# Shaping a minibinder against an ester cyclase

The target is an ester cyclase from Actinomycetes, possibly a single domain of it. Its site includes a helical face running from D45 to A56, strand residues V36 and T39 to M41, and a loop-and-strand stretch from T85 to P96.

Target sequence: MTPVLKRLLDLWQRPVVAGPDAEAAFREVYADPVTVNGTPMSVADLVQRARMLQGAFTELRMEVVHDYELPSRIVVAFFMHGRHTGPLVTTAGTVPATGRQVTQRITDILTLTDGRISDIWVISDDLGLLQQLDAVRLA

Starting binder, 77 residues: GKIEALANIEKEEDGKRLRLVLLKLPGEYWLYKFEDDHQFALGIFDTLEEALEVAEKNGFDPEEVKRRVEAARAASQ

Structure prediction before any mutation:
Amino acid sequence: MTPVLKRLLDLWQRPVVAGPDAEAAFREVYADPVTVNGTPMSVADLVQRARMLQGAFTELRMEVVHDYELPSRIVVAFFMHGRHTGPLVTTAGTVPATGRQVTQRITDILTLTDGRISDIWVISDDLGLLQQLDAVRLA
Amino acid sequence: GKIEALANIEKEEDGKRLRLVLLKLPGEYWLYKFEDDHQFALGIFDTLEEALEVAEKNGFDPEEVKRRVEAARAASQ
């Protein structure tokens, strides 16, 4: 596992307190802004996303399954494990805490510029997550 | 903690579908924006006023948000 990938995983698994210290830690890993699935996001935006993820899930743990290092790119496939203890806000609505343990499969294609992540192409198994939370079903 | 959905406002701007979601949790307000399917976690605030200021910076009318909050609180009585 590369050092930048290890730092990335640590940032998203550890409690985040908003402020200049969190932003500085994220800037060691990410460009400011970083493009996420085609949308520019500031480091401040990412810090808030991490805070609200940790508000939705406790016991967060990222388990890397595959990582491939390429010139100026990393491809990483991992599981996000957590317990659903707060609101999960989605495009389809908000799921109140269920108390359930979940595992979500996630794959990132990371582009690095000057040693920092400048682009993230990410896919997450949102259907699988919502099914584990009993928040959707097929008709 | 109890969650109260205080506002869910949709509009279209520059060909994108925008949505603002405001939640009340014990002691705090959680604010989200969506641009189509892209989620922005705008922040966690101690007061409604702080959340309204950020909503305004993100293109939503704070008076409309206030009206939705008032309606939601009245309906929960």

All structures and binding effects here are computed, and none is measured. Each round makes swaps in the binder and compares the result with the reference, the best design so far.

## The binder's sheet and its surroundings

Binder R19 packs against target T91 and hydrogen-bonds to its backbone, while binder D37 grazes it. Does R19Y + D37Q reduce affinity? Yes, predicted affinity falls sharply, and no reliable pose emerges. Losing arginine's reach or aspartate's charge could be responsible.

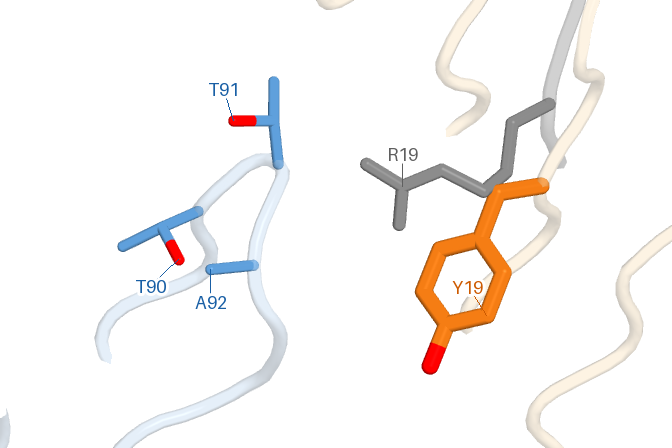
R19Y near target T90, T91 and A92, with the old side chain gray, the new one orange and target residues blue. Here and below, any dashes link polar atoms that lie close in one sampled model; the description keeps to bonds found in a majority of the models.

Binder L25 rests on target P87, and binder I44 on target R51 and M52. Does L25M + I44Y weaken binding? Yes, severely in the prediction, which cannot place the binder with confidence. Tyrosine may crowd the target helix, or methionine may fit the proline poorly.

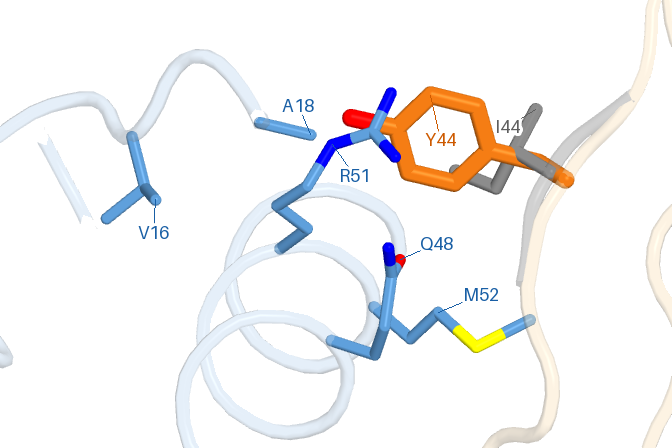
I44Y laid onto the earlier design's pose, beside target Q48, R51 and M52.

Binder A7 and E10, on the first strand, have no lasting target contact. Should we expect A7I + E10Y to leave binding intact, or change it? Change it, much for the better in the model, so this becomes the reference. Neither new residue contacts the target steadily. However, binder L6 now packs on target T94 and binder L23 on target V89, while binder R19 stops packing on target T91. Isoleucine and tyrosine both favor strands and may steady the sheet.

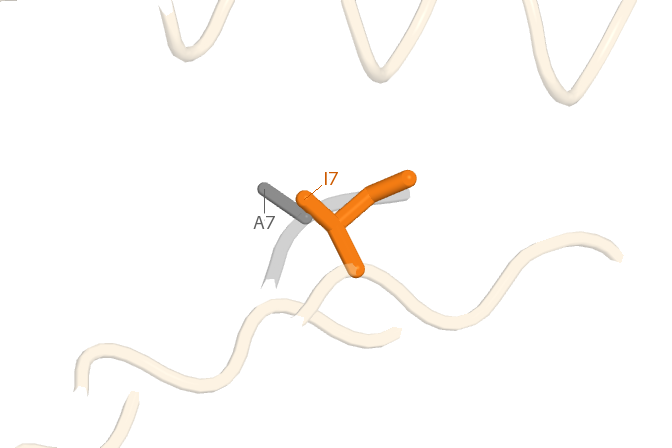
A7I, with no target residue close enough to draw.

Binder F34 covers target V89, T90 and T91, and binder A41 sits against target Q48, R49 and M52. Does F34H + A41L sacrifice binding strength? Yes, the predicted loss is large, with no dependable pose. Histidine is more polar than phenylalanine, and leucine may overfill alanine's space.

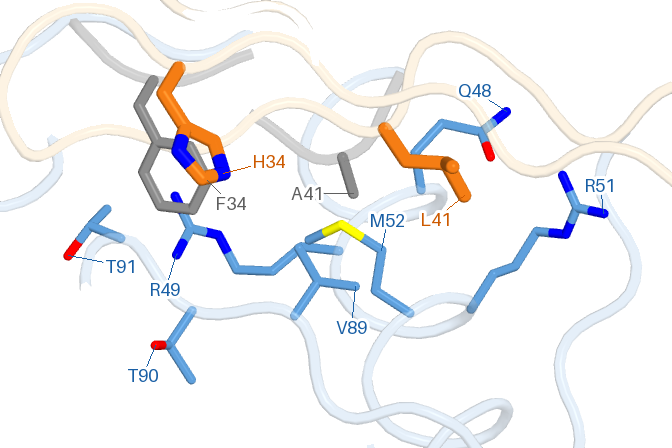
F34H and A41L among target Q48, R49, M52, V89, T90 and T91.

## Around target P87 and the helical face

Binder L25 packs on target P87, and binder L31 brushes target M52. Does L25V + L31V reduce affinity? Yes, computed affinity drops. V25 hardly reaches the proline, V31 stays peripheral, and binder F40 loses target D45. Valine may be too short at 25.

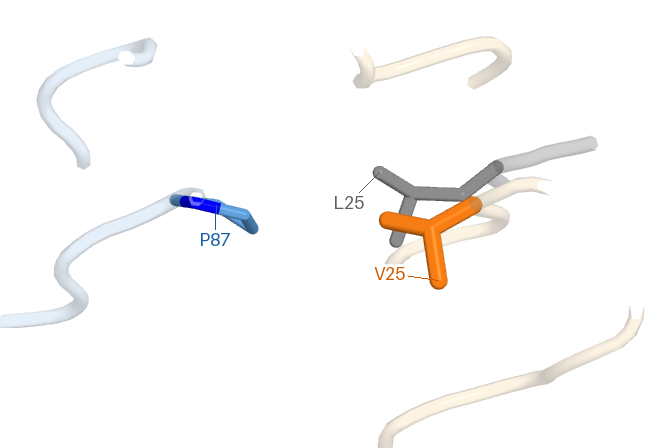
L25V beside target P87.

Binder I3 lies on target P87 and P96, whereas binder S76 has no steady contact. Does I3F + S76A weaken binding? No, predicted binding looks unaffected, and the reference stays. F3 also reaches target T94 and V95, A76 stays clear, and binder L23 loses target V89. The gains and the loss may cancel.

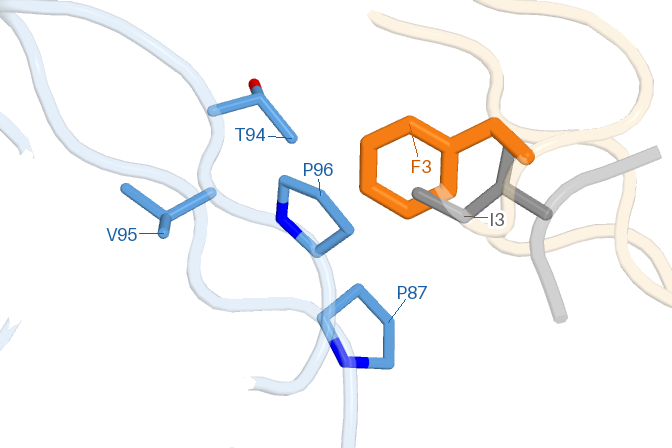
I3F against target P87, T94, V95 and P96.

Binder L25 meets target P87, and binder D37 skims target T91. Should we expect L25I + D37Y to leave binding intact, or change it? Change it, much for the worse by prediction. Both new residues make only glancing contact, and binder L23 and F40 lose target V89 and D45, respectively. Leucine's particular shape may matter, although position 25 never changes alone.

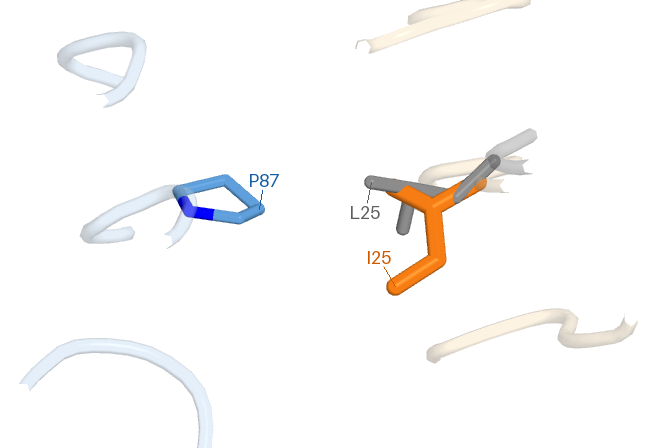
L25I next to target P87.

Binder L6 packs on target T94, and binder A41 on target Q48, R49 and M52. Does L6F + A41S sacrifice binding strength? Yes, modelled strength declines. F6 keeps its partner, but S41 loses R49. Binder V21 and L23 also leave target V89, and binder H38 leaves target M41. A bulky ring or a partly buried hydroxyl may shift the sheet.

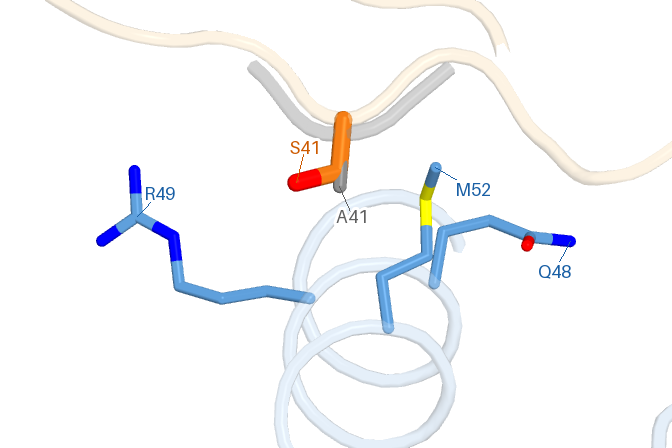
A41S facing target Q48, R49 and M52.

## The binder's loops and supporting helix

Binder D36 has no steady contact, and binder L42 only brushes target Q48 and M52. Does D36Y + L42Y reduce affinity? Yes, predicted affinity plunges and the pose becomes uncertain. The old contacts do not explain this, though the rings might disturb the binder's fold.

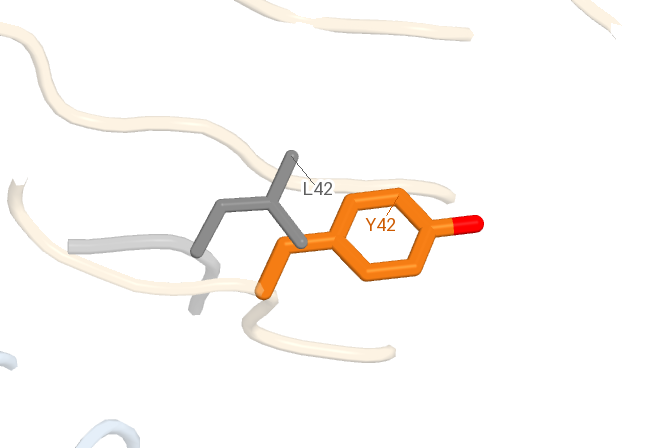
L42Y, with no target residue near enough to show.

Neither binder D36, in a loop, nor V69, in a helix, holds on to the target. Does D36N + V69M weaken binding? No, it strengthens predicted binding, and both swaps enter the reference. Neither gains a steady contact, and binder R19 loses its hydrogen bond to the backbone of target T91. The benefit may be internal, since asparagine suits turns and methionine suits helices.

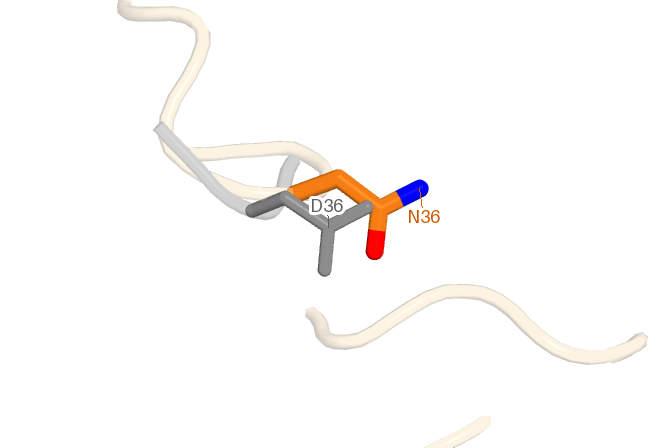
D36N, with no target residue within drawing range.

Binder G1 forms a backbone-to-backbone hydrogen bond with target T85, while binder K66 has no lasting contact. Should we expect G1M + K66R to leave binding intact, or change it? Leave it intact, the model says, and neither swap is kept. M1 retains the bond, R66 stays clear, and binder R19 regains its bond to target T91's backbone without evident benefit.

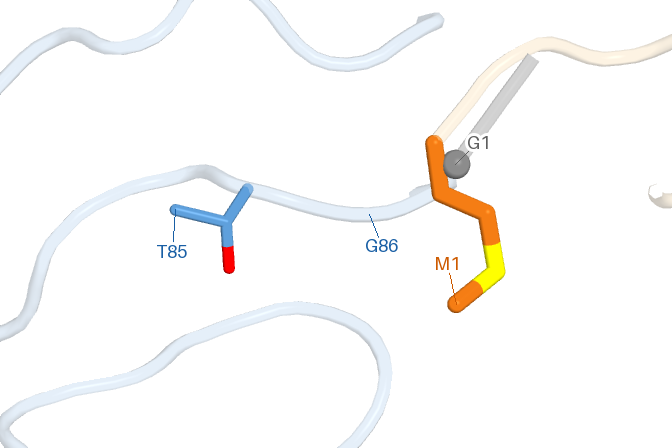
G1M beside target T85 and G86.

Binder G1 bonds to target T85, and binder R73 lacks a steady partner. Does G1M + R73Y sacrifice binding strength? No, predicted strength is preserved, and the reference stands. Y73 stays off the target, and the T85 bond survives, presumably because it uses only backbone atoms.

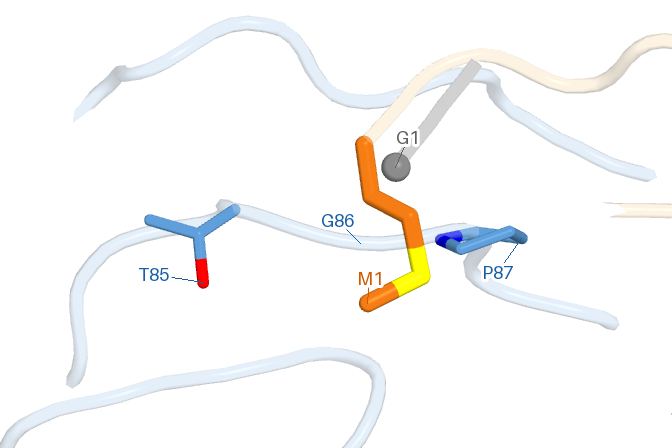
G1M near target T85, G86 and P87.

## Along the target's T85 to P96 stretch

Binder L6 rests on target T94, and binder L23 spans target P87 and V89. Does L6E + L23F reduce affinity? Yes, heavily in the prediction. E6 hydrogen-bonds to T94, F23 trades P87 for T94, and binder V21 loses V89. The new bond apparently cannot make up for disturbed nonpolar packing.

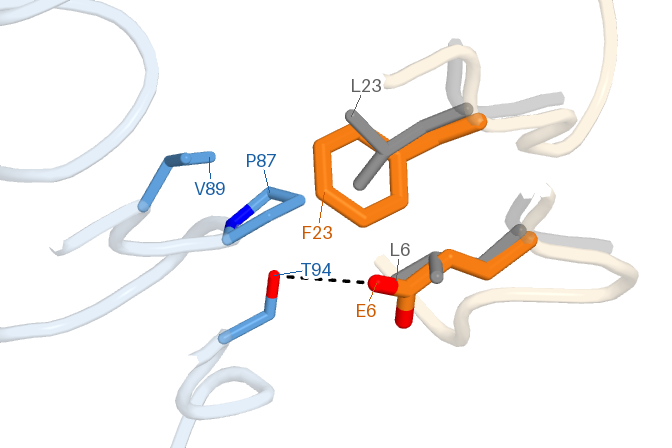
L6E and L23F around target P87, V89 and T94.

Binder G1 pairs with target T85's backbone, and binder P62 has no regular contact. Does G1M + P62A weaken binding? No, computed binding is about the same, so the reference is unchanged. M1 again keeps the bond and A62 stays away, suggesting that both positions have some latitude.

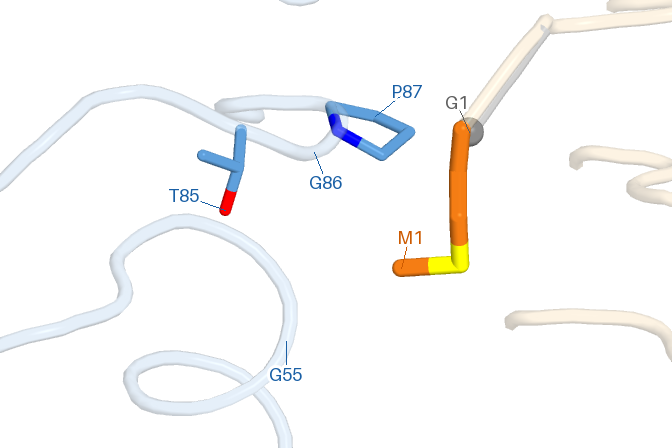
G1M with target G55, T85, G86 and P87.

## The binder's fourth strand and its neighbors

Binder L31 grazes target M52, and binder L42 grazes target Q48 and M52. Should we expect L31P + L42I to leave binding intact, or change it? Change it, with a steep predicted decline. Those light contacts persist, but binder H38 loses target V36 and M41. Binder R19 shifts its bond from target T90 to T91, and binder L23 gains target T94. Proline lacks a backbone NH and may distort the sheet.

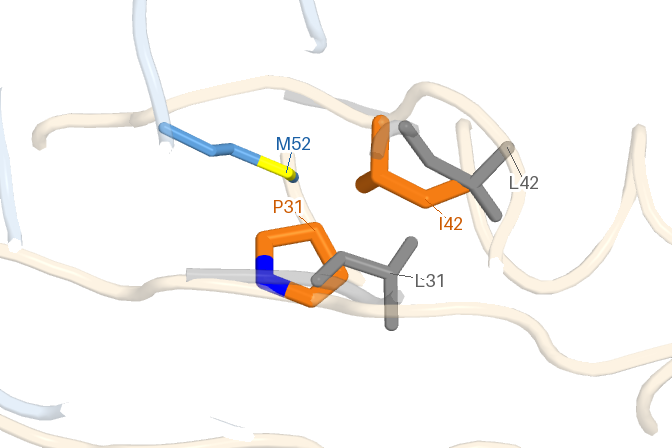
L31P and L42I near target M52.

Binder R19 bonds to target T90's backbone, and binder A41 packs on target Q48 and M52. Does R19F + A41E sacrifice binding strength? Yes, predicted strength collapses, leaving no trustworthy pose. Phenylalanine cannot make arginine's bond, and glutamate may be too large for position 41, despite the target arginines nearby.

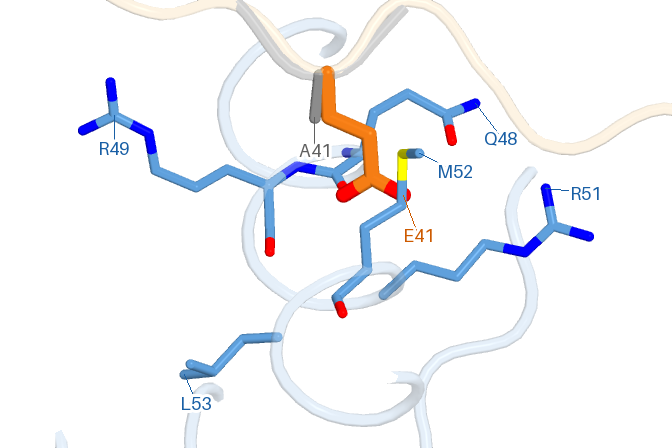
A41E laid onto the earlier design's pose, among target Q48, R49, R51, M52 and L53.

Starting from those same contacts, does R19Q + A41G reduce affinity? No, it leaves predicted affinity about as is, and the reference remains. Q19 just brushes target T91, G41 makes light contact with target Q48 and M52, and binder W30 loses target M52. Arginine's bond thus seems dispensable, which suggests that the earlier losses involved added bulk or the accompanying swaps.

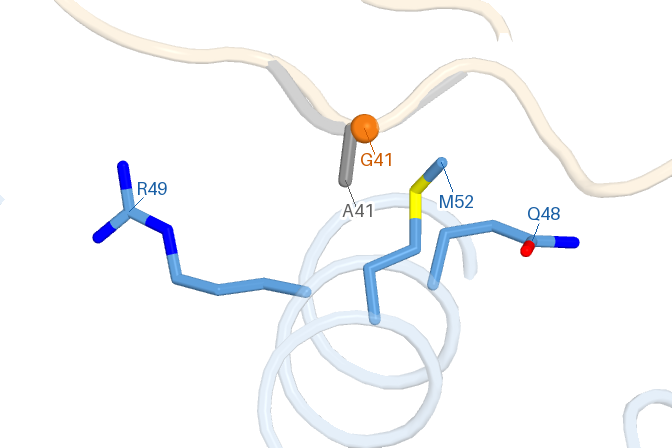
A41G opposite target Q48, R49 and M52.

Binder H38 packs on target V36, T39 and M41 and hydrogen-bonds to target R49, while binder G43 skims target Q48 and M52. Does H38N + G43R weaken binding? Yes, greatly in the model. N38 keeps only a faint touch on T39, although R43 packs on Q48 and binder L23 gains target T94. Asparagine probably cannot replace a ring that both packs and bonds.

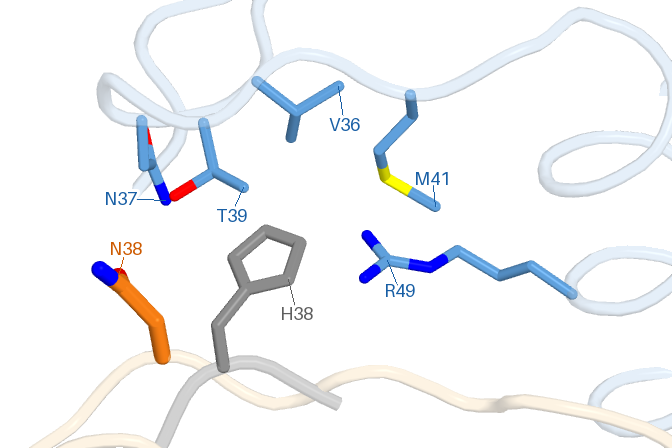
H38N near target V36, N37, T39, M41 and R49.

Binder R19 bonds to target T90's backbone, and binder F40 lies on target T39, M41 and D45. Should we expect R19Y + F40Y to leave binding intact, or change it? Change it, for a far worse prediction. Y19 has no steady contact, Y40 only grazes target T39, P40 and D45, and binder D37 stops packing on target T91. The added hydroxyl may dislodge the ring at 40, though every variant with an aromatic at 19 also fares badly.

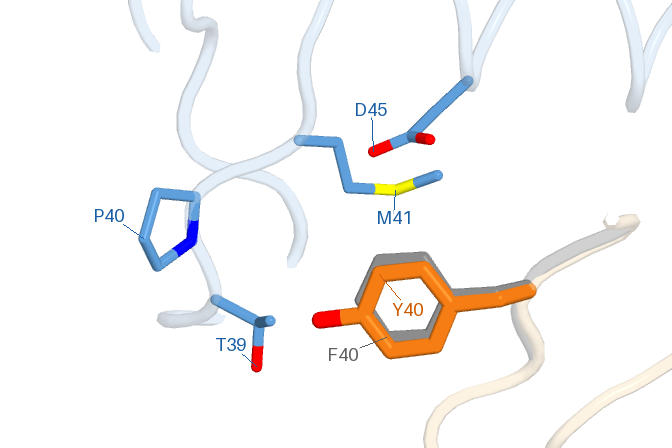
F40Y beside target T39, P40, M41 and D45.

## What the target wants

The best design carries A7I + E10Y + D36N + V69M. Its predicted binding is far better than the start's, and its interface is modelled with confidence.

Its sequence: GKIEALINIYKEEDGKRLRLVLLKLPGEYWLYKFENDHQFALGIFDTLEEALEVAEKNGFDPEEVKRRMEAARAASQ

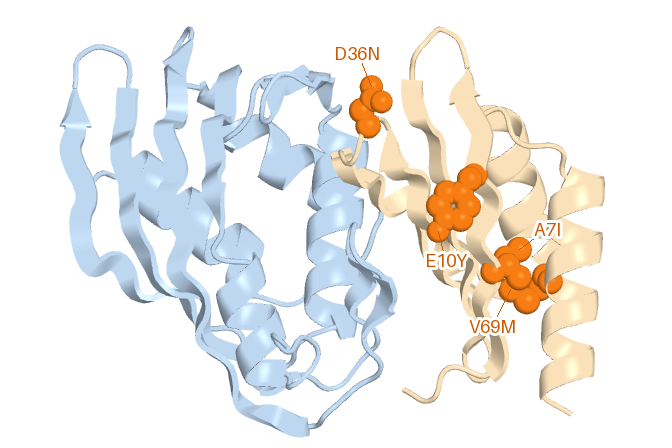
The final complex, with the target pale blue, the binder pale orange and side chains that differ from the start as orange spheres.

The predictions favor nonpolar cover over target P87, V89 and T94, supplied by binder I3, L6, V21, L23 and L25. Leucine fares best at 6, 23 and 25, while position 3 also accepts phenylalanine. Binder W30 and Y32 bridge this patch to target M52, and F34 covers target V89 to T91.

On the fourth strand, they favor binder H38 for packing and for bonding to target R49, F40 against target M41, and I44 against target R51 and M52. Position 41 seems to need a tiny residue, alanine or glycine. Binder Q39, never varied, bonds to target R49 and V89.

The predictions argue against aromatics at binder 19, larger or polar residues at 41, proline at 31, and replacing D37 or L42. Because swaps come in pairs, these individual assignments remain inferences. All the retained swaps lack steady target contact, so the predictions favor preserving the contact face while improving the structure that supports it.